Side-chain variants of an antibody Fv modelled against TusD

The site on the sulfurtransferase complex subunit TusD from Pseudomonadota posed a problem of mixed chemistry. Leucine, valine and methionine side chains lay among hydroxyl-bearing and charged residues, across helices, strands and loops. Covering such a surface releases water from nonpolar groups, but can also deprive polar groups of their partners.

The target sequence was: MIYSLLVMSPPASGSSAATAARFAQALIEAGHSIRRVFFLDEGVTCASSLAVFPQDESSGLQAWVDLAERHGVDLVLCVSSALRYGMLDNTEAERHERPCASIHPRFTISGLGQLVDATATSDRLVTFGG

The starting Fv was: VH: QVQLQESGPGLVKPSETLSLTCTVSGFSRRNLFIHWVRQAPGKGLEWLGVIIQFSYKIYNTPFTSRLTISVDTSKNQFSLKLSSVTAADTAVYYCARTRIYGLDHWGQGTLVTVSS VL: EIVLTQSPDFQSVTPKEKVTITCRASQSVSEDLHWYQQKPDQSPKLLIKHASELASGIPSRFSGSGSGTDFTLTINSLEAEDAATYYCQQDYSDPETFGQGTKLEIK

Co-folded model of the target and the binder:
Amino acid sequence: MIYSLLVMSPPASGSSAATAARFAQALIEAGHSIRRVFFLDEGVTCASSLAVFPQDESSGLQAWVDLAERHGVDLVLCVSSALRYGMLDNTEAERHERPCASIHPRFTISGLGQLVDATATSDRLVTFGG
Amino acid sequence: QVQLQESGPGLVKPSETLSLTCTVSGFSRRNLFIHWVRQAPGKGLEWLGVIIQFSYKIYNTPFTSRLTISVDTSKNQFSLKLSSVTAADTAVYYCARTRIYGLDHWGQGTLVTVSS
Amino acid sequence: EIVLTQSPDFQSVTPKEKVTITCRASQSVSEDLHWYQQKPDQSPKLLIKHASELASGIPSRFSGSGSGTDFTLTINSLEAEDAATYYCQQDYSDPETFGQGTKLEIK
Repeated sequence: MIYSLLVMSPPASGSSAATAARFAQALIEAGHSIRRVFFLDEGVTCASSLAVFPQDESSGLQAWVDLAERHGVDLVLCVSSALRYGMLDNTEAERHERPCASIHPRFTISGLGQLVDATATSDRLVTFGG
Repeated sequence: QVQLQESGPGLVKPSETLSLTCTVSGFSRRNLFIHWVRQAPGKGLEWLGVIIQFSYKIYNTPFTSRLTISVDTSKNQFSLKLSSVTAADTAVYYCARTRIYGLDHWGQGTLVTVSS
Repeated sequence: EIVLTQSPDFQSVTPKEKVTITCRASQSVSEDLHWYQQKPDQSPKLLIKHASELASGIPSRFSGSGSGTDFTLTINSLEAEDAATYYCQQDYSDPETFGQGTKLEIK
């Protein structure tokens, strides 16, 4: 089956973001495919390359990056959510006169239309957080 | 085919709450992104907000304190409430759906007049 | 918020001629720009989605182009029934916004 995921919870609080990354891994291991993971609201902070977690915790960033690199999973941040939470790529950082990008380069920033496309081109949309 | 129909009172007094219902039929569960848009007489289109997947809501900034979008999933009815209305809120109110790109299905609209 | 500015505001046109309407965004919206037609006392109707994709049931005389900040709607041999107001709309960033509209009249 073709899945897309909607992630609205941050890695810094609760377990929904970590659960989403594990669910995505399990889908691939079960032979399913992932069209897109769309990050919305506080969920966009999953893309932070600058967040620092205590030694015994993980943001889950590497899990998302592994999904993108090894399985071609498309990781997309909602642009308005990304801007609000300081999750910038090089283009947005330059445009808004910020010192540097703050997200891992495997994430792309795009509009809400990418969530609509994901829903239309997937068999299932699974939502985490809210 | 997907059909949307707005309903509600056509006249609302200033300072009261405007309340509208959008009934959606013929829909697919995975395609239900319901938007509210209004158009003041002789003016352009103004986006009010959207409810995504029966749960997540995004409101246009000027309306965040006055606007509530909700859904009754048992009836496939979407509601809009706009509190503390003034004459500036007189408009035709539409509900509309997005499936892939753009607002591809619109209701016929309902005129709401705010008058003493 | 992203402001969409259409040009022209009004245009009187002769049937069979080519009509071009532009939409300029105050910042990039990628290809998340859609076009609508609205006739008097009717709901808007989607014409062009995602900058250049023709919506279902729309005649091939309509086409769209552009990306980023500059977009164009083209009617390639105007018909009398095309007299209407045309709006562009972006859903790249919240809040979603519409252009101010372009009214086409038949000479």

All structures and effects were obtained by computation, and none by experiment. Residues were numbered sequentially along each chain. Each design was compared with the parent sequence, meaning the best design up to that point. The starting Fv could not be placed reliably on the target.

1. Heavy-chain p.Ile52Leu, in CDR-H2, reduced predicted binding. The mutation moved a branch point without changing side-chain size, but neither Fv had a dependable placement, so contacts could not explain the loss. Isoleucine was kept.

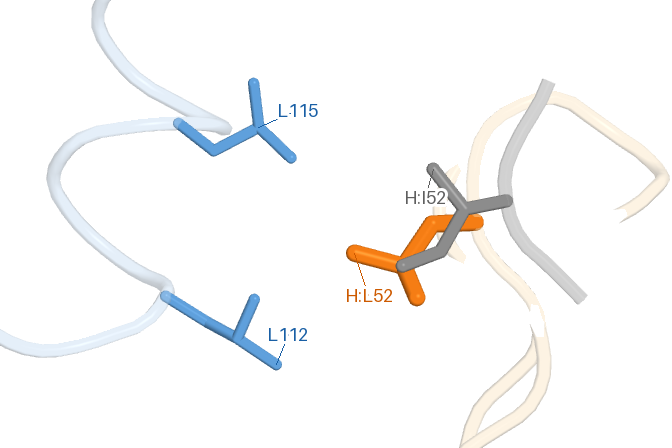
Heavy-chain p.Ile52Leu is shown with the old side chain in gray, the new one in orange, and target Leu112 and Leu115 in blue. Dashes in these pictures mark polar contacts in a single prediction; some don't hold up in repeat predictions, and the text doesn't count them.

2. Heavy-chain p.Arg30Thr, in CDR-H1, left predicted binding essentially unchanged. The binding mode was as uncertain with a small hydroxyl-bearing residue as with a long cationic one, and the mutation was not adopted.

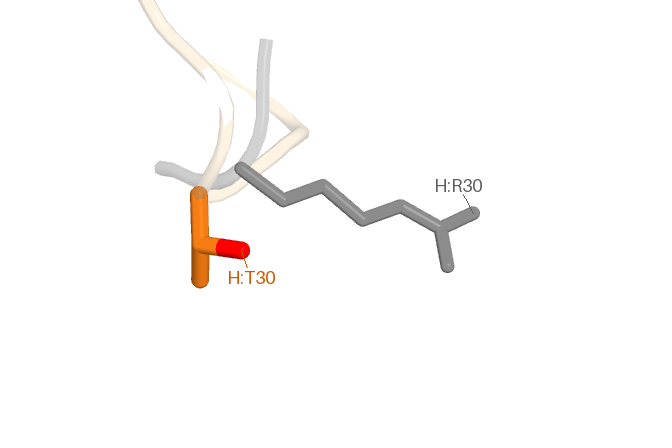
Heavy-chain p.Arg30Thr is shown in an overlay, with no target residue near enough to draw.

3. Heavy-chain p.Arg99Ala (CDR-H3) with light-chain p.Tyr92Phe (CDR-L3) was about level with the parent sequence by the score. A complex could now be modelled, in which heavy-chain Ala99 grazed target Thr119 and light-chain Phe92 formed a backbone-to-backbone hydrogen bond with target Leu112. Neither mutation was carried forward.

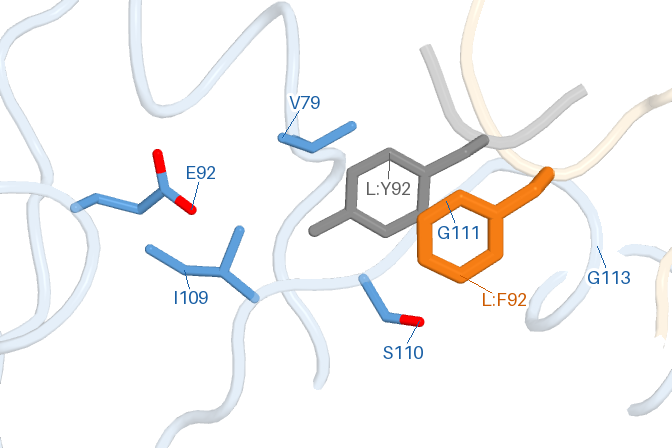
Light-chain p.Tyr92Phe is shown with target Val79, Glu92, Ile109, Ser110, Gly111 and Gly113.

4. Heavy-chain p.Arg99Glu was predicted to boost binding and entered the parent sequence. The Fv took up a defined position, although the glutamate only brushed target Thr119. The charge reversal may have acted through loop conformation or longer-range electrostatics, since so slight a contact did not account for the gain.

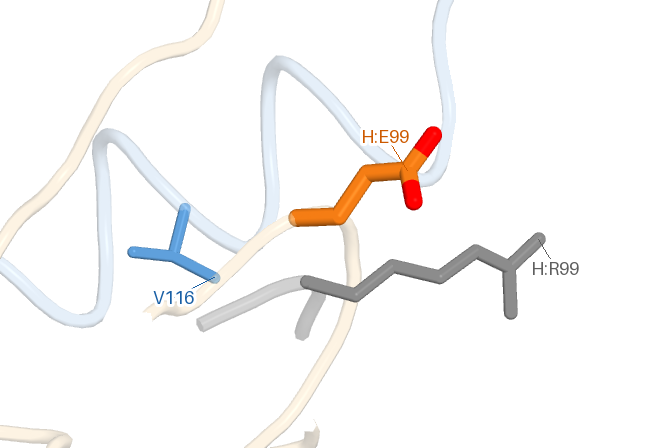
Heavy-chain p.Arg99Glu is shown beside target Val116.

5. Light-chain p.Asp32Leu (CDR-L1) and p.Asp94Asn (CDR-L3) together caused a large predicted loss and were discarded. Light-chain Asp32 had sat near the like charge of target Asp117, while light-chain Asp94 had skimmed target Val79, Ser80 and Ser110 to Leu112. Despite removing a possible repulsion, the design had no reliable placement, and neither mutation could be blamed individually.

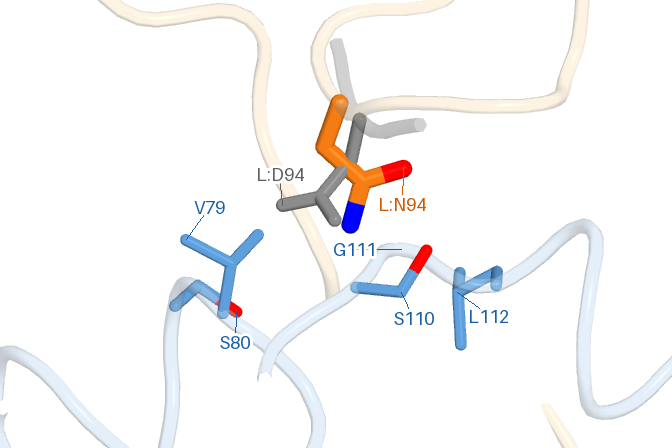
Light-chain p.Asp94Asn is overlaid on the earlier complex, with target Val79, Ser80 and Ser110 to Leu112.

6. Heavy-chain p.Gln53Leu (CDR-H2) and light-chain p.Ser28Trp (CDR-L1) improved predicted binding, and both were retained. The glutamine had made only marginal contact with target Leu6, Leu125 and Thr127, whereas the leucine packed against Leu125, a suitably nonpolar partner. The serine had lacked a steady partner, but the larger indole lay against target Arg95, a pairing that can offer cation–π attraction. Elsewhere, heavy-chain Phe33, heavy-chain Tyr56 and light-chain Tyr92 gained packing with target Thr119, Met8 and Val79, respectively. Heavy-chain Ile100 lost its packing with target Ala120, and heavy-chain Tyr101 its hydrogen bond to target Asp117.

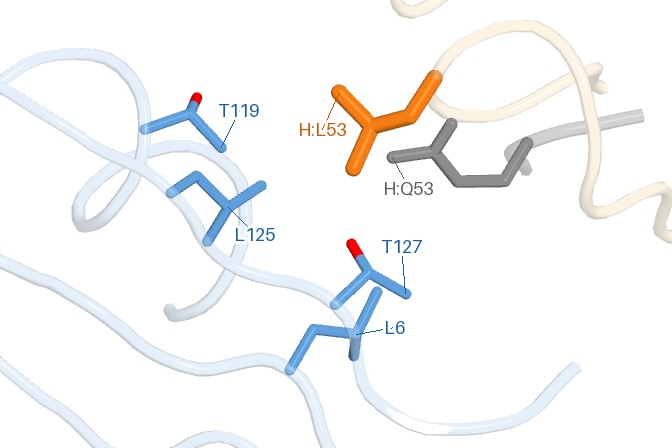
Heavy-chain p.Gln53Leu is shown with target Leu6, Thr119, Leu125 and Thr127.

7. Heavy-chain p.Phe33Leu, in CDR-H1, was inferior by the score and was dropped. The ring had spanned Leu115, Val116 and Thr119 on a target helix, whereas leucine reached only Val116. The smaller footprint probably outweighed new packing between light-chain Asp94 and target Ser80.

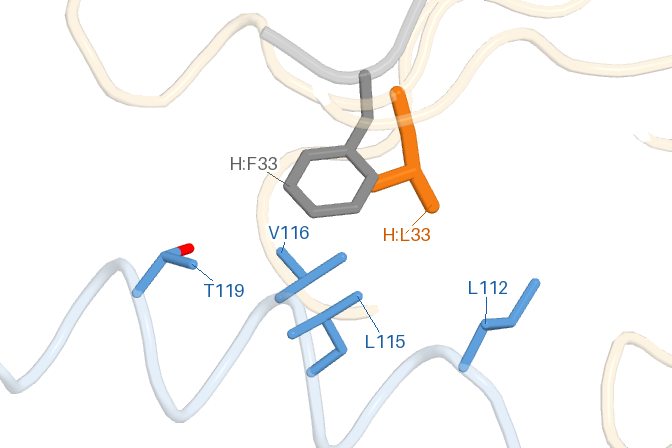
Heavy-chain p.Phe33Leu is shown against target Leu112, Leu115, Val116 and Thr119.

8. Light-chain p.Asp94Ala was predicted to diminish binding. Aspartate had hydrogen-bonded to target Ser80 through both backbone and side chain, and alanine preserved only the backbone bond. The missing polar interaction was a plausible cause, and aspartate stayed.

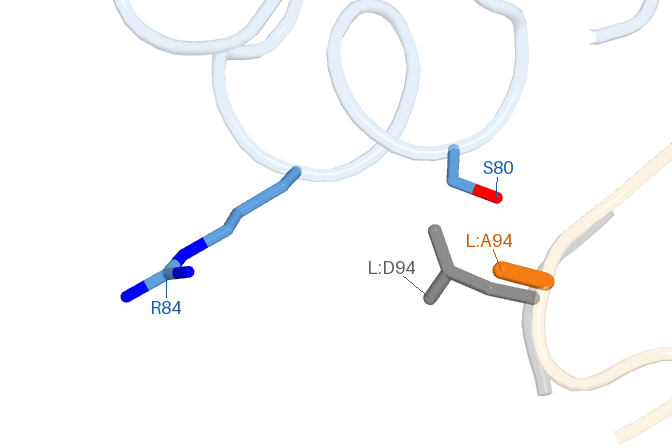
Light-chain p.Asp94Ala is shown near target Ser80 and Arg84.

9. With heavy-chain p.Leu53Phe, predicted binding was sharply reduced. Leucine had rested on target Leu125, but the phenylalanine design could not be positioned with confidence. The bulkier, more rigid ring may have fitted this patch poorly, and it was rejected.

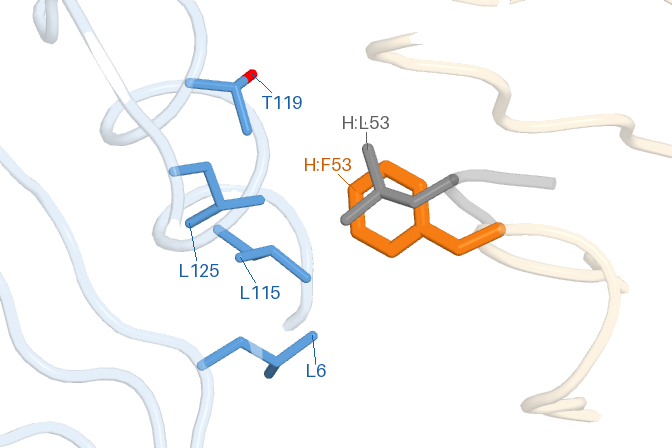
Heavy-chain p.Leu53Phe is shown with target Leu6, Leu115, Thr119 and Leu125.

10. Light-chain p.Ser93Leu, in CDR-L3, gave a predicted gain and was carried forward. A hydrogen bond to target Ser80 gave way to packing against Val79 and Ser80, and light-chain Asp94 also settled against that serine. Covering this helical surface was apparently worth more than a hydrogen bond that water could replace.

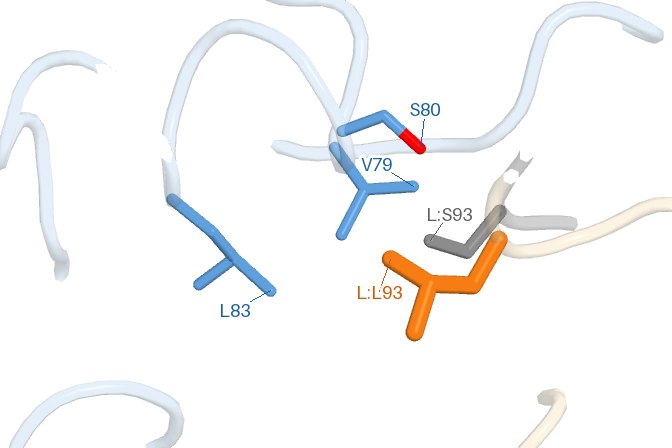
Light-chain p.Ser93Leu is shown beside target Val79, Ser80 and Leu83.

11. Light-chain p.Tyr92Ala was far inferior by the score and was not kept. Tyrosine had covered target Val79, Ser110 and Gly111 and hydrogen-bonded to target Glu92. With alanine, no dependable complex emerged, suggesting that a methyl group was too small to support this part of the interface.

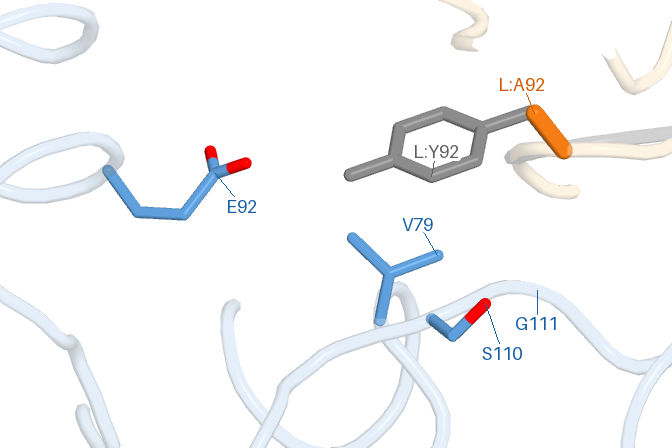
Light-chain p.Tyr92Ala is overlaid on the earlier complex, with target Val79, Glu92, Ser110 and Gly111.

12. Heavy-chain p.Arg30Tyr combined with light-chain p.Leu93Trp reduced predicted binding, so the parent sequence stood. The arginine had lightly touched target Thr119, whereas the tyrosine found no consistent partner. Tryptophan kept the leucine's contact with target Val79 but exchanged Ser80 for Leu83. Heavy-chain Tyr56 lost its packing with target Asp41, and light-chain Tyr92 its hydrogen bond to target Glu92. The indole may have shifted the fit, although the mutations were not tested separately.

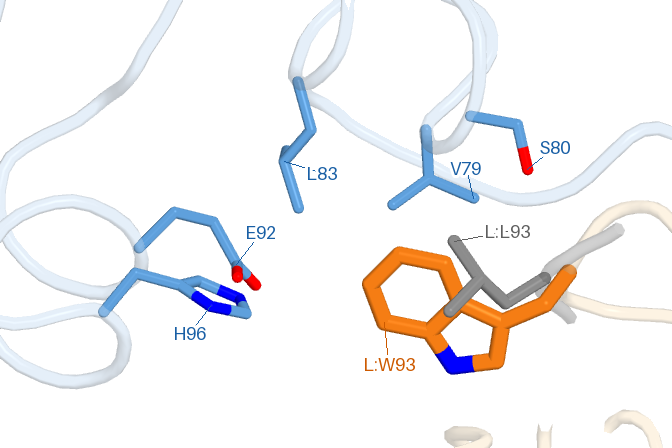
Light-chain p.Leu93Trp is shown with target Val79, Ser80, Leu83, Glu92 and His96.

13. Heavy-chain p.Leu53Phe, now in a parent sequence carrying light-chain Leu93, produced a predicted loss and was set aside. This time a complex was defined, with the ring against target Leu6, Leu115 and Thr119 as well as the leucine's partner, Leu125. More contacts thus did not mean a better design, perhaps because the ring crowded the site.

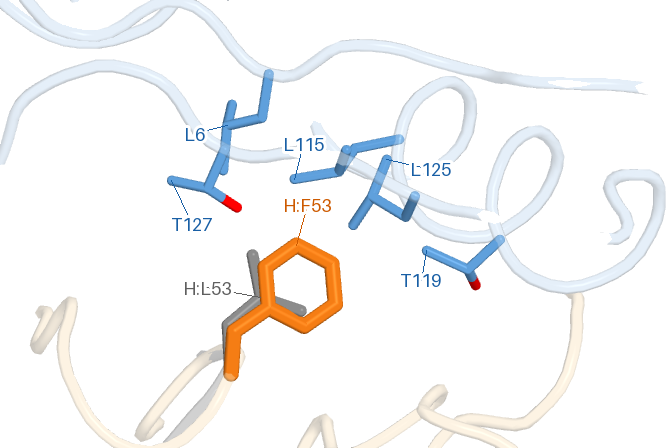
Heavy-chain p.Leu53Phe is shown among target Leu6, Leu115, Thr119, Leu125 and Thr127.

14. Heavy-chain p.Tyr101Asp (CDR-H3) with light-chain p.Tyr92Leu was superior by the score, and both joined the parent sequence. Heavy-chain Tyr101 had lain against target Gly113, whereas the aspartate made no persistent contact. Light-chain Leu92 held on to target Val79 but gave up Ser110, Gly111 and the hydrogen bond to Glu92. Heavy-chain Arg29 gained a hydrogen bond to the backbone of target Thr119. These contacts did not clearly explain the gain, which could not be assigned to either mutation alone.

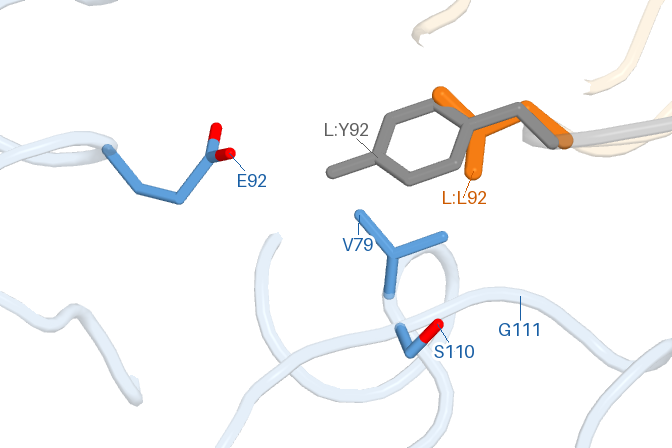
Light-chain p.Tyr92Leu is shown with target Val79, Glu92, Ser110 and Gly111.

15. Heavy-chain p.Ile52Phe and p.Leu53Tyr were together predicted to diminish binding greatly and were discarded. The aliphatic residues had packed against target Leu112 and Leu125, respectively, and the aromatic pair left the binding mode unresolved. Excess bulk in CDR-H2 was a reasonable inference, consistent with both phenylalanine designs at position 53.

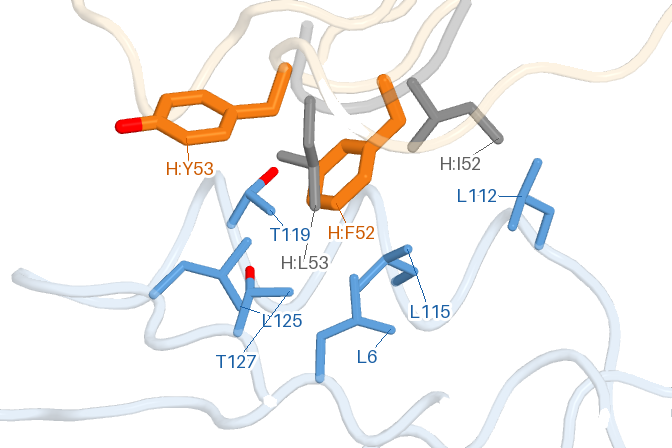
Heavy-chain p.Ile52Phe and p.Leu53Tyr are shown with target Leu6, Leu112, Leu115, Thr119, Leu125 and Thr127.

16. Heavy-chain p.Phe33Val with heavy-chain p.Ile58Met (CDR-H2) brought a large predicted loss, and neither was retained. Phenylalanine had covered target Leu115, Val116 and Thr119, while isoleucine had only grazed target Leu112. The new design lacked a trustworthy placement. Loss of the ring was the likelier cause, given design 7, although a contribution from methionine could not be excluded.

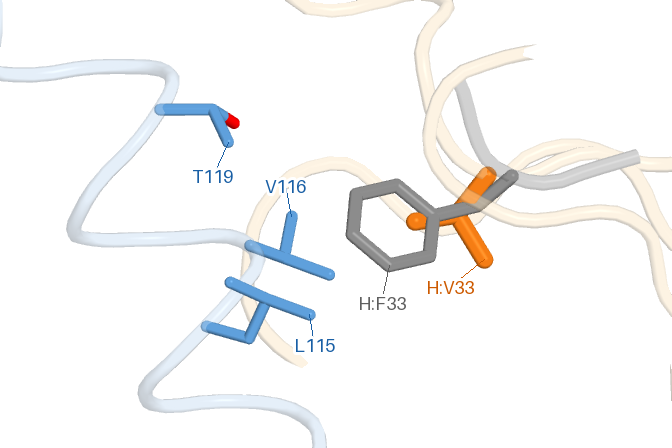
Heavy-chain p.Phe33Val is shown against target Leu115, Val116 and Thr119.

17. Light-chain p.Trp28Ser strongly reduced predicted binding, and tryptophan was kept. Packing against target Arg95 disappeared, and serine made no stable contact in its place. This reversion isolated one mutation from design 6 and indicated that the indole mattered in its own right, probably by offering arginine a broad aromatic face.

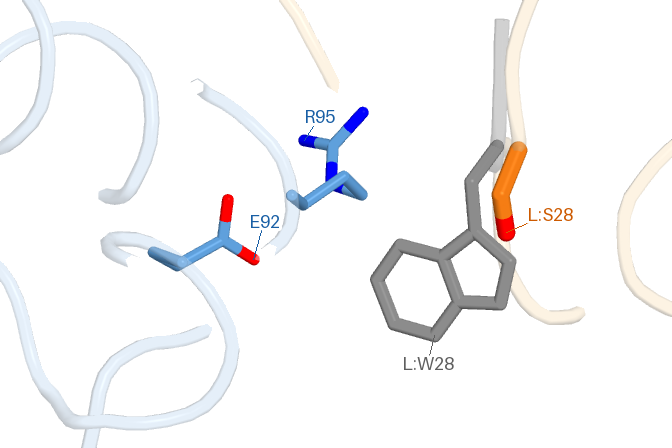
Light-chain p.Trp28Ser is shown near target Glu92 and Arg95.

Design 14 was the best overall, with a confidently modelled interface and predicted binding far above that of the start. It carried heavy-chain p.Gln53Leu, p.Arg99Glu and p.Tyr101Asp, and light-chain p.Ser28Trp, p.Tyr92Leu and p.Ser93Leu.

Its sequence was: VH: QVQLQESGPGLVKPSETLSLTCTVSGFSRRNLFIHWVRQAPGKGLEWLGVIILFSYKIYNTPFTSRLTISVDTSKNQFSLKLSSVTAADTAVYYCARTEIDGLDHWGQGTLVTVSS VL: EIVLTQSPDFQSVTPKEKVTITCRASQWVSEDLHWYQQKPDQSPKLLIKHASELASGIPSRFSGSGSGTDFTLTINSLEAEDAATYYCQQDLLDPETFGQGTKLEIK

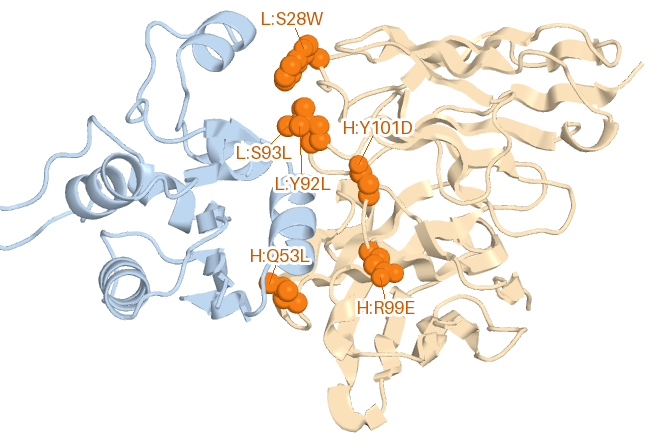
The whole final complex is shown with the target in pale blue, the binder in pale orange, and side chains differing from the start as orange spheres.

The predictions favored nonpolar side chains sized to each patch. In the heavy chain, these were an aromatic Phe33 across target Leu115, Val116 and Thr119, and aliphatic Ile52 and Leu53 against target Leu112 and Leu125. Heavy-chain Glu99 was preferred to arginine despite little direct contact. Several heavy-chain residues that were never varied completed the interface: Tyr56 covered target Met8, Leu40 and Asp41; Leu32 and Thr98 met target Thr119 and Val116, respectively; and Arg29 hydrogen-bonded to the target backbone at Thr119 and Ser122.

In the light chain, the predictions favored Trp28 against target Arg95, Leu92 and Leu93 around target Val79, and a polar Asp94 beside target Ser80. They disfavored smaller residues at heavy-chain 33, serine at light-chain 28, alanine at light-chain 92 or 94, and aromatic rings at heavy-chain 53, even where a ring reached more of the target.